Side-chain substitutions in a minibinder against an archaeal DUF47 protein

The target is a DUF47 domain-containing protein from Archaea.

Target sequence: MELTKKFREYISLYANGNLEEASKCYEEIFKLEREADDEKERIISEVSRGPFHPLDREDIIRLVLSMDDIAANLKSASRKLLYSNPSEAPDEVKKGLIELTKLLEEIVSRLGETLDALISGSKETLKLADLVERKEEEIDEFRHELIAKILEWGDSAKRLSRVLIVKEAVENIEAASDKAEDVADVIRSIVAVGPL

Starting binder sequence: MKLTKKQRIARNRKRFNGSLKAYRDGDPDAFLAVLEEAQKSDGPSKFAVYMLKHAGKSPLLRLLIVAAQYFRLFFQDDDDN

All structures here are computed, and every verdict on binding is a prediction from a modeled interface, not a measurement.

1. What does Y70I, in helix 4 of the binder, do to the starting design? Prediction: The mutant is predicted to bind far more weakly. In the parent sequence, Y70 lies against target A36, E39, K40, I43 and M67 and hydrogen bonds to the backbone of A36. With isoleucine, the binder cannot be placed reliably on the target. A short, branched side chain probably lacks the reach of the ring, and it has no hydroxyl to offer.

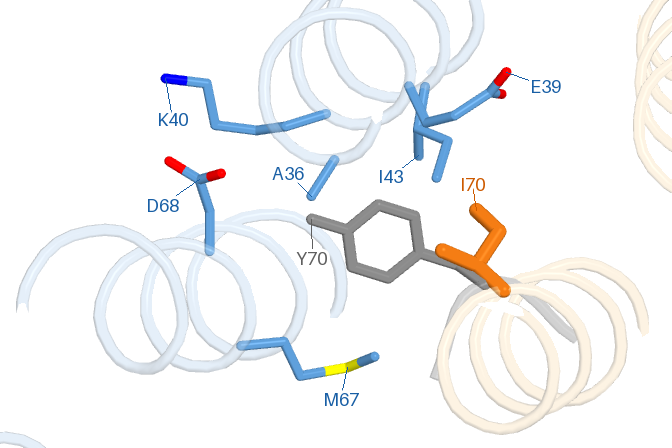
Binder substitution Y70I, with the old side chain in gray, the new one in orange, and target A36, E39, K40, I43, M67 and D68 in blue. Here and below, any dashes link polar atoms that lie close in one sampled model; only those that persist from model to model count as bonds in the text.

2. How does the binder fare with R13N in helix 1 and A48V in helix 3? Prediction: Much weaker binding is expected. Binder R13 forms salt bridges with target E35 and E39, while binder A48 only grazes target I119. The mutant has no dependable bound model. Short, neutral asparagine could not keep those salt bridges, but crowding by the added valine may also contribute.

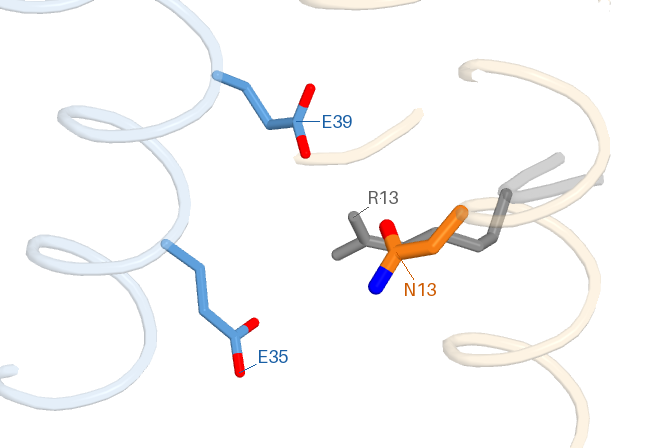
Binder substitution R13N beside target E35 and E39.

3. What if Y70I comes with Q76L, in the loop after binder helix 4? Prediction: This pair is predicted to bind far more weakly than the parent sequence. Binder Q76 makes a backbone hydrogen bond with target M1 and also hydrogen bonds to target D116, which a leucine side chain cannot do. No convincing complex emerges. Since Y70I alone is already so damaging, the effect of Q76L stays hidden.

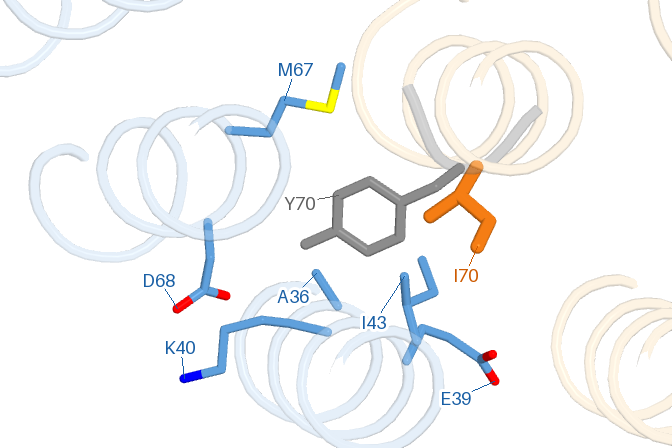
Binder substitution Y70I among target A36, E39, K40, I43, M67 and D68.

4. What follows from Y70F together with D78G in the binder's tail? Prediction: Modeled binding is far weaker. Binder F70 rests on the same target residues as the tyrosine but loses the hydrogen bond to the backbone of target A36. Binder position 78 has no lasting contact before or after. The missing hydroxyl is the likelier cause, although glycine could also alter the tail's flexibility, and the two substitutions are not separated.

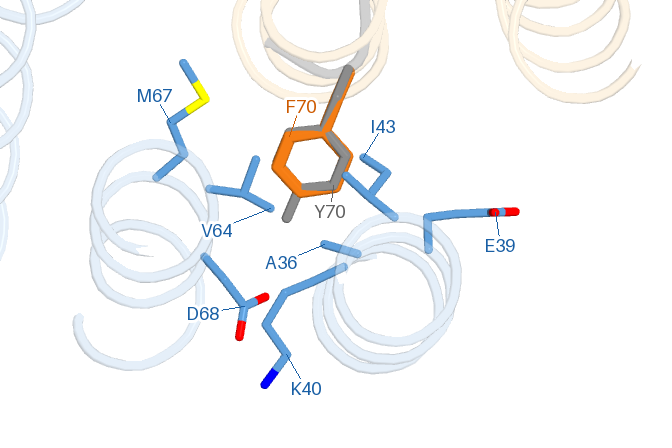
Binder substitution Y70F with target A36, E39, K40, I43, V64, M67 and D68.

5. How do Y70E and R72H, both in binder helix 4, affect the complex? Prediction: The mutant is expected to bind much more weakly. Its position on the target is uncertain, so any explanation rests on the old contacts. Glutamate would put a negative charge where the ring sits beside target E39. Histidine, shorter and mostly neutral, would probably give up the salt bridge from binder R72 to target D116.

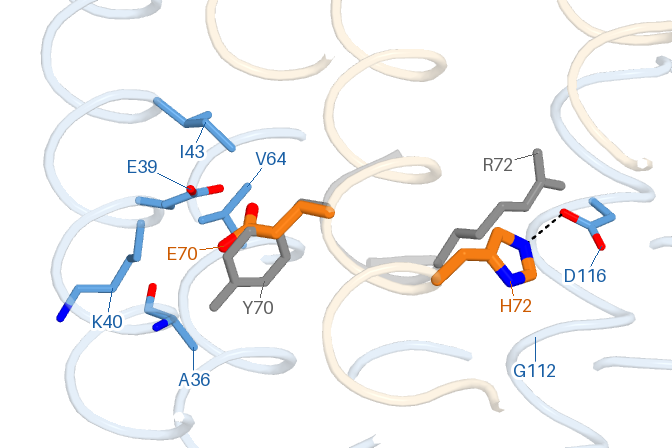
Binder substitutions Y70E and R72H with target A36, E39, K40, I43, V64, G112 and D116.

6. What happens with R24Y in binder helix 1? Prediction: Predicted binding weakens sharply. Binder R24 leans on target E46 and forms a salt bridge with it, though it also lies near the like charge of target R49. Tyrosine removes both the attraction and the repulsion, and no trustworthy bound arrangement results. The attraction appears to matter more.

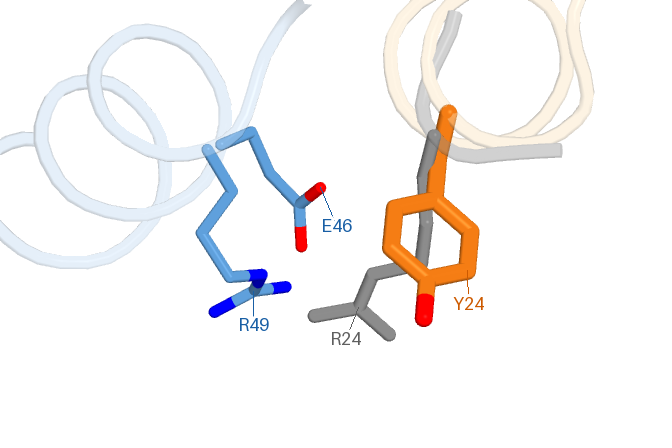
Binder substitution R24Y near target E46 and R49.

7. And what about R24F at the same binder position? Prediction: It too is predicted to bind far more weakly than the parent sequence. The model again fails to settle on a complex. Phenylalanine cannot replace the charge pairing with target E46, and the similar result for both rings suggests that aromatic bulk is a poor substitute for arginine at this polar site.

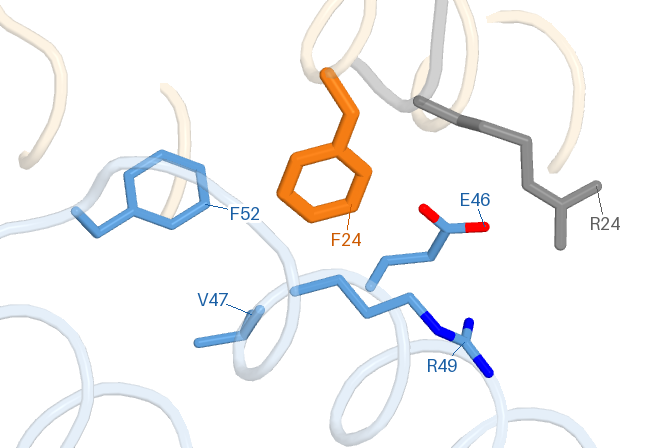
Binder substitution R24F with target E46, V47, R49 and F52.

8. What does the binder make of R13K combined with Y70S? Prediction: The computed result is much weaker binding. Lysine keeps the charge that binder R13 presents to target E35 and E39, while serine keeps a hydroxyl at binder position 70 but loses the ring that positions it. The new contacts cannot be read with confidence. Serine's small size is a plausible cause, and whether lysine alone would serve remains open.

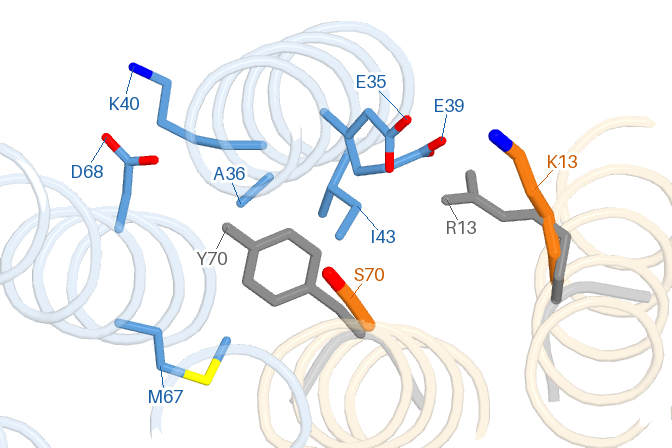
Binder substitutions Y70S and R13K with target E35, A36, E39, K40, I43, M67 and D68.

9. How does F71L, in binder helix 4, compare with the parent sequence? Prediction: It is predicted to bind far more weakly. Binder F71 covers a nonpolar patch formed by target M67, L111, G112 and L115. Leucine is also hydrophobic, yet the mutant finds no reliable placement. Because glycine has no side chain, target G112 may leave a hollow that a broad, flat ring fills better.

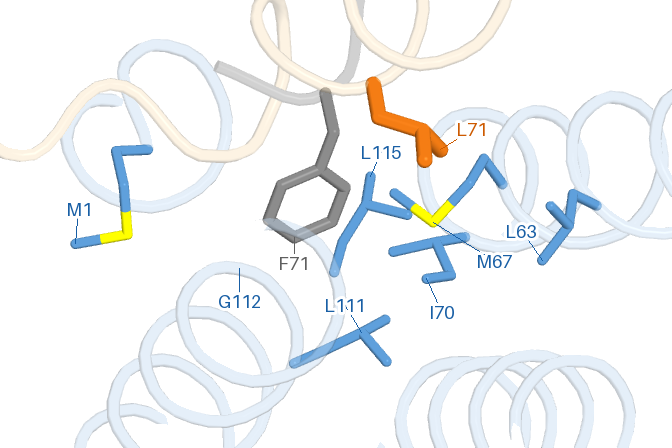
Binder substitution F71L among target M1, L63, M67, I70, L111, G112 and L115.

10. What comes of pairing R24E in binder helix 1 with F75W in helix 4? Prediction: A large loss of binding is predicted. Glutamate would face the like charge of target E46, where arginine makes a salt bridge. Tryptophan may be too large for the space that binder F75 occupies among target L3, M67, I70 and A71. With two substitutions and no credible bound structure, either or both could be responsible.

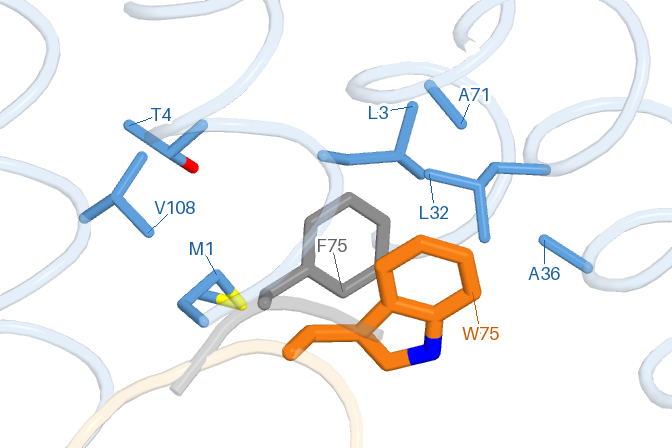
Binder substitution F75W, overlaid on the parent's pose, with target M1, L3, T4, L32, A36, A71 and V108.

11. Where do F16R in helix 1 and F74G in helix 4 leave the binder? Prediction: It is expected to bind far more weakly. Binder F16 lies on target E39 and I43. Binder F74 covers target E35, A36 and E39 and shares a backbone hydrogen bond with target L3. The mutant's binding geometry is unresolved. Removing both rings probably costs packing, and glycine may also loosen the end of the helix.

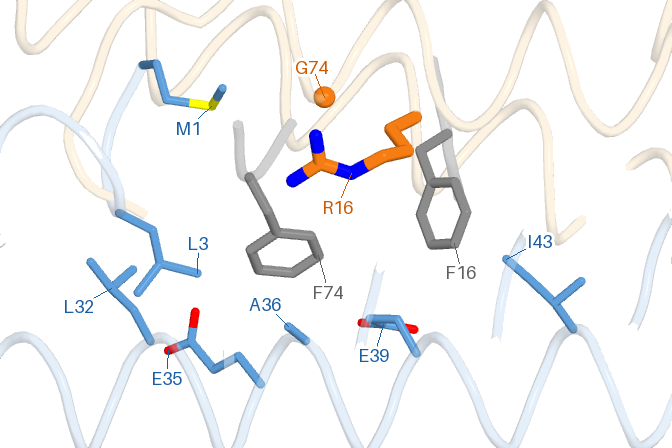
Binder substitutions F74G and F16R, overlaid on the parent's pose, with target M1, L3, L32, E35, A36, E39 and I43.

12. What is the effect of S41Q in binder helix 2? Prediction: The mutant is predicted to bind more tightly, and it becomes the parent sequence. Neither serine nor glutamine touches the target consistently, and elsewhere binder P59 loses its contact with target F52. The contacts therefore do not explain the gain. Glutamine favors helices more than serine does, so a steadier binder fold is one possibility.

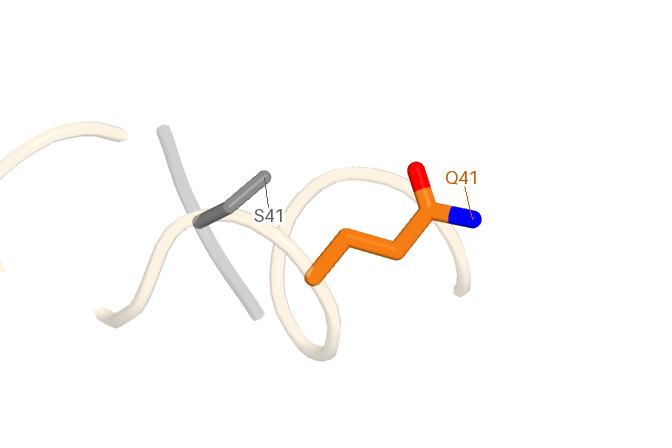
Binder substitution S41Q, with the old binder overlaid on the new pose and no target residue near enough to draw.

13. With Q41 in place, how does the binder respond to L60P in helix 4 and Q76I in the following loop? Prediction: Weaker binding is predicted. In this parent, binder L60 rests against target D56 and P195, whereas proline only brushes D56. Binder Q76 hydrogen bonds to target D116, whereas isoleucine just skims target E2 and V108. Either loss could matter, as could proline's constraint on the helical backbone.

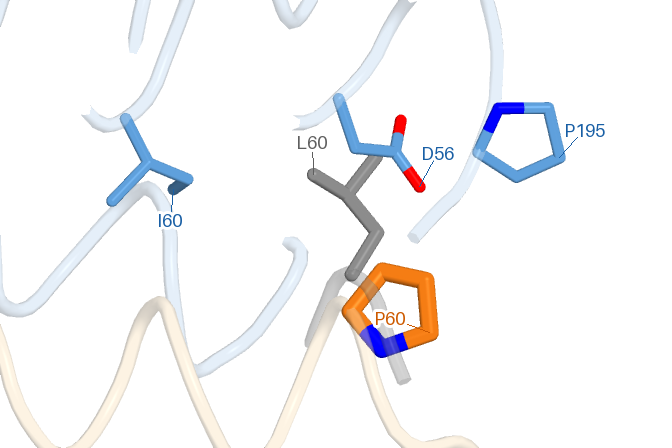
Binder substitution L60P near target D56, I60 and P195.

14. What if the binder carries M51I in helix 3 and F71R in helix 4? Prediction: This mutant is predicted to bind much more weakly. Binder M51 contacts target I119, and binder F71 sits on the nonpolar patch around target L111 and L115. No well-defined complex is obtained after the change. Burying a charge there would probably be costly, which fits the sensitivity seen with F71L, but M51I may share the blame.

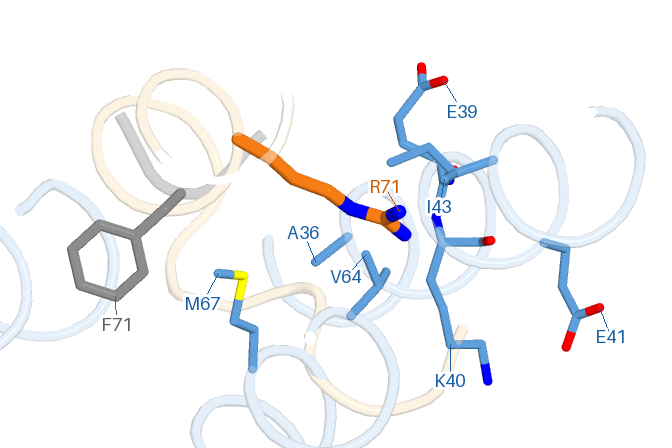
Binder substitution F71R, overlaid on the parent's pose, with target A36, E39, K40, E41, I43, V64 and M67.

15. What does F75L do on its own at the end of binder helix 4? Prediction: The mutant is expected to bind more weakly. Leucine keeps the contacts with target M67, I70 and A71 but loses target L3, and a backbone hydrogen bond to target T4 replaces one with target M1. Elsewhere, binder Q76 gains contact with target S109, binder N17 loses its hydrogen bond to target R42, and binder A68 leaves target I119. The smaller side chain seems to underfill the site and may shift how the binder sits.

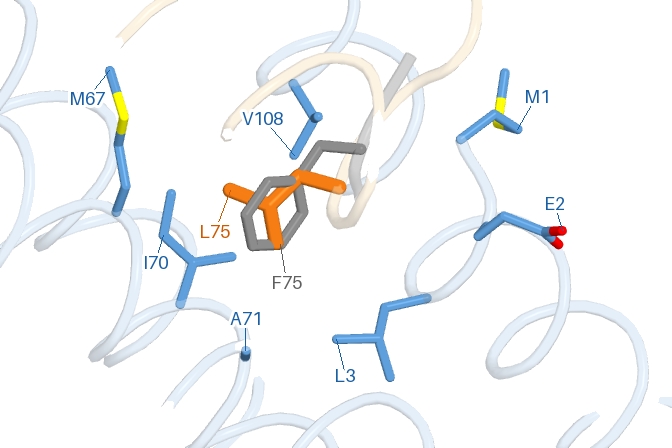
Binder substitution F75L with target M1, E2, L3, M67, I70, A71 and V108.

16. How do F47A in binder helix 3 and L60V in helix 4 work out together? Prediction: The pair is predicted to bind more tightly, and both substitutions join the parent sequence. Binder F47 touches target S120 and G121 in the starting design but has no stable contact by this stage, and alanine only grazes S120. Binder V60 keeps leucine's contact with target D56 and loses target P195. These contacts offer no clear reason for the gain, and neither substitution can be credited alone.

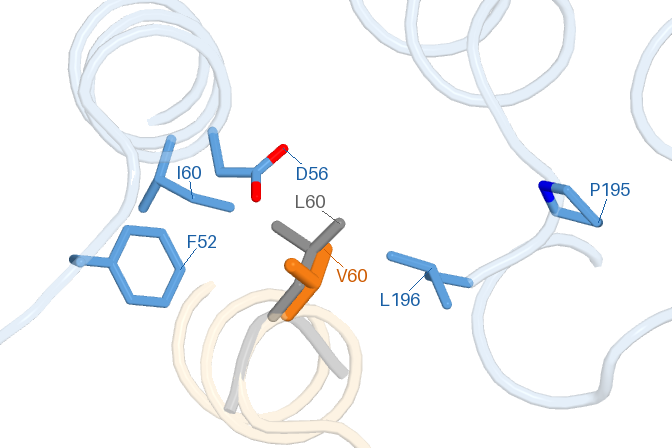
Binder substitution L60V with target F52, D56, I60, P195 and L196.

17. What results from Y23V in binder helix 1? Prediction: Tighter binding is predicted, so the substitution is kept. Binder Y23, which lies on target E46 in the starting design, rests on target F52 in this parent. Valine makes only a glancing contact with target E46, while binder V60 gains contact with target P195. Removing the large ring may let the neighboring part of the binder settle closer.

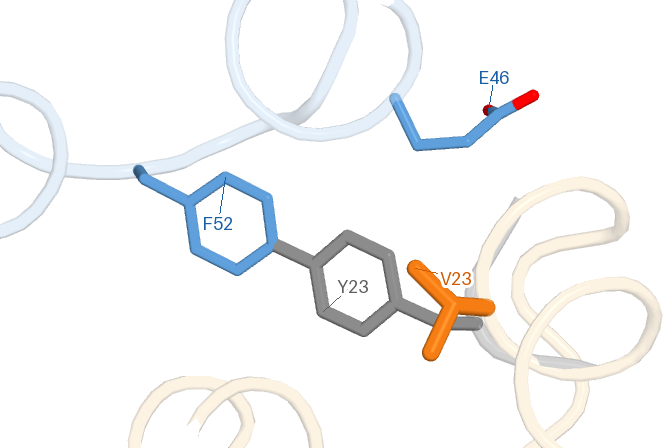
Binder substitution Y23V near target E46 and F52.

The highest-ranked design carries Y23V, S41Q, F47A and L60V. It has a confidently modeled interface and is predicted to bind far more tightly than the starting design.

Final binder sequence: MKLTKKQRIARNRKRFNGSLKAVRDGDPDAFLAVLEEAQKQDGPSKAAVYMLKHAGKSPVLRLLIVAAQYFRLFFQDDDDN

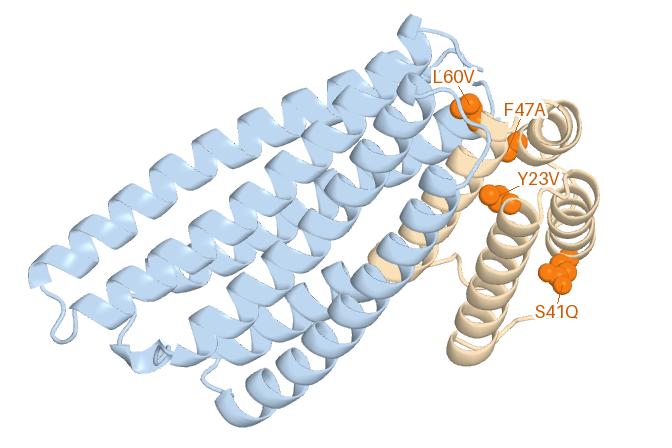
The whole final complex, with the target in pale blue, the binder in pale orange and the side chains that differ from the start as orange spheres.

What, then, does this target want from a binder? The predictions favor an aromatic cluster on binder helix 4, gathered around target M67. Binder position 70 suits tyrosine, which combines ring packing with hydrogen bonds to the backbone of target A36 and, in the final model, to target D68. Binder positions 71 and 75 suit phenylalanine, the first against target L111, G112 and L115 and the second against target L3, I70 and A71. Single substitutions support all three choices.

On binder helix 1, the predictions favor arginine opposite the target's glutamates. The evidence is direct for binder R24 beside target E46, although the final model shows packing there without the salt bridge. The salt bridges from binder R13 to target E35 and E39 and from binder R72 to target D116 also look worth keeping, as do the rings of binder F16 and F74, but these positions change only in paired substitutions.

Outside this core, the predictions favor glutamine at binder position 41, valine at 23, and alanine at 47 together with valine at 60. They argue against trading the central rings for aliphatic side chains or replacing binder R24 with an aromatic. With less certainty, they also disfavor charges within the aromatic cluster, an acid facing target E46, and proline or glycine near the ends of binder helix 4.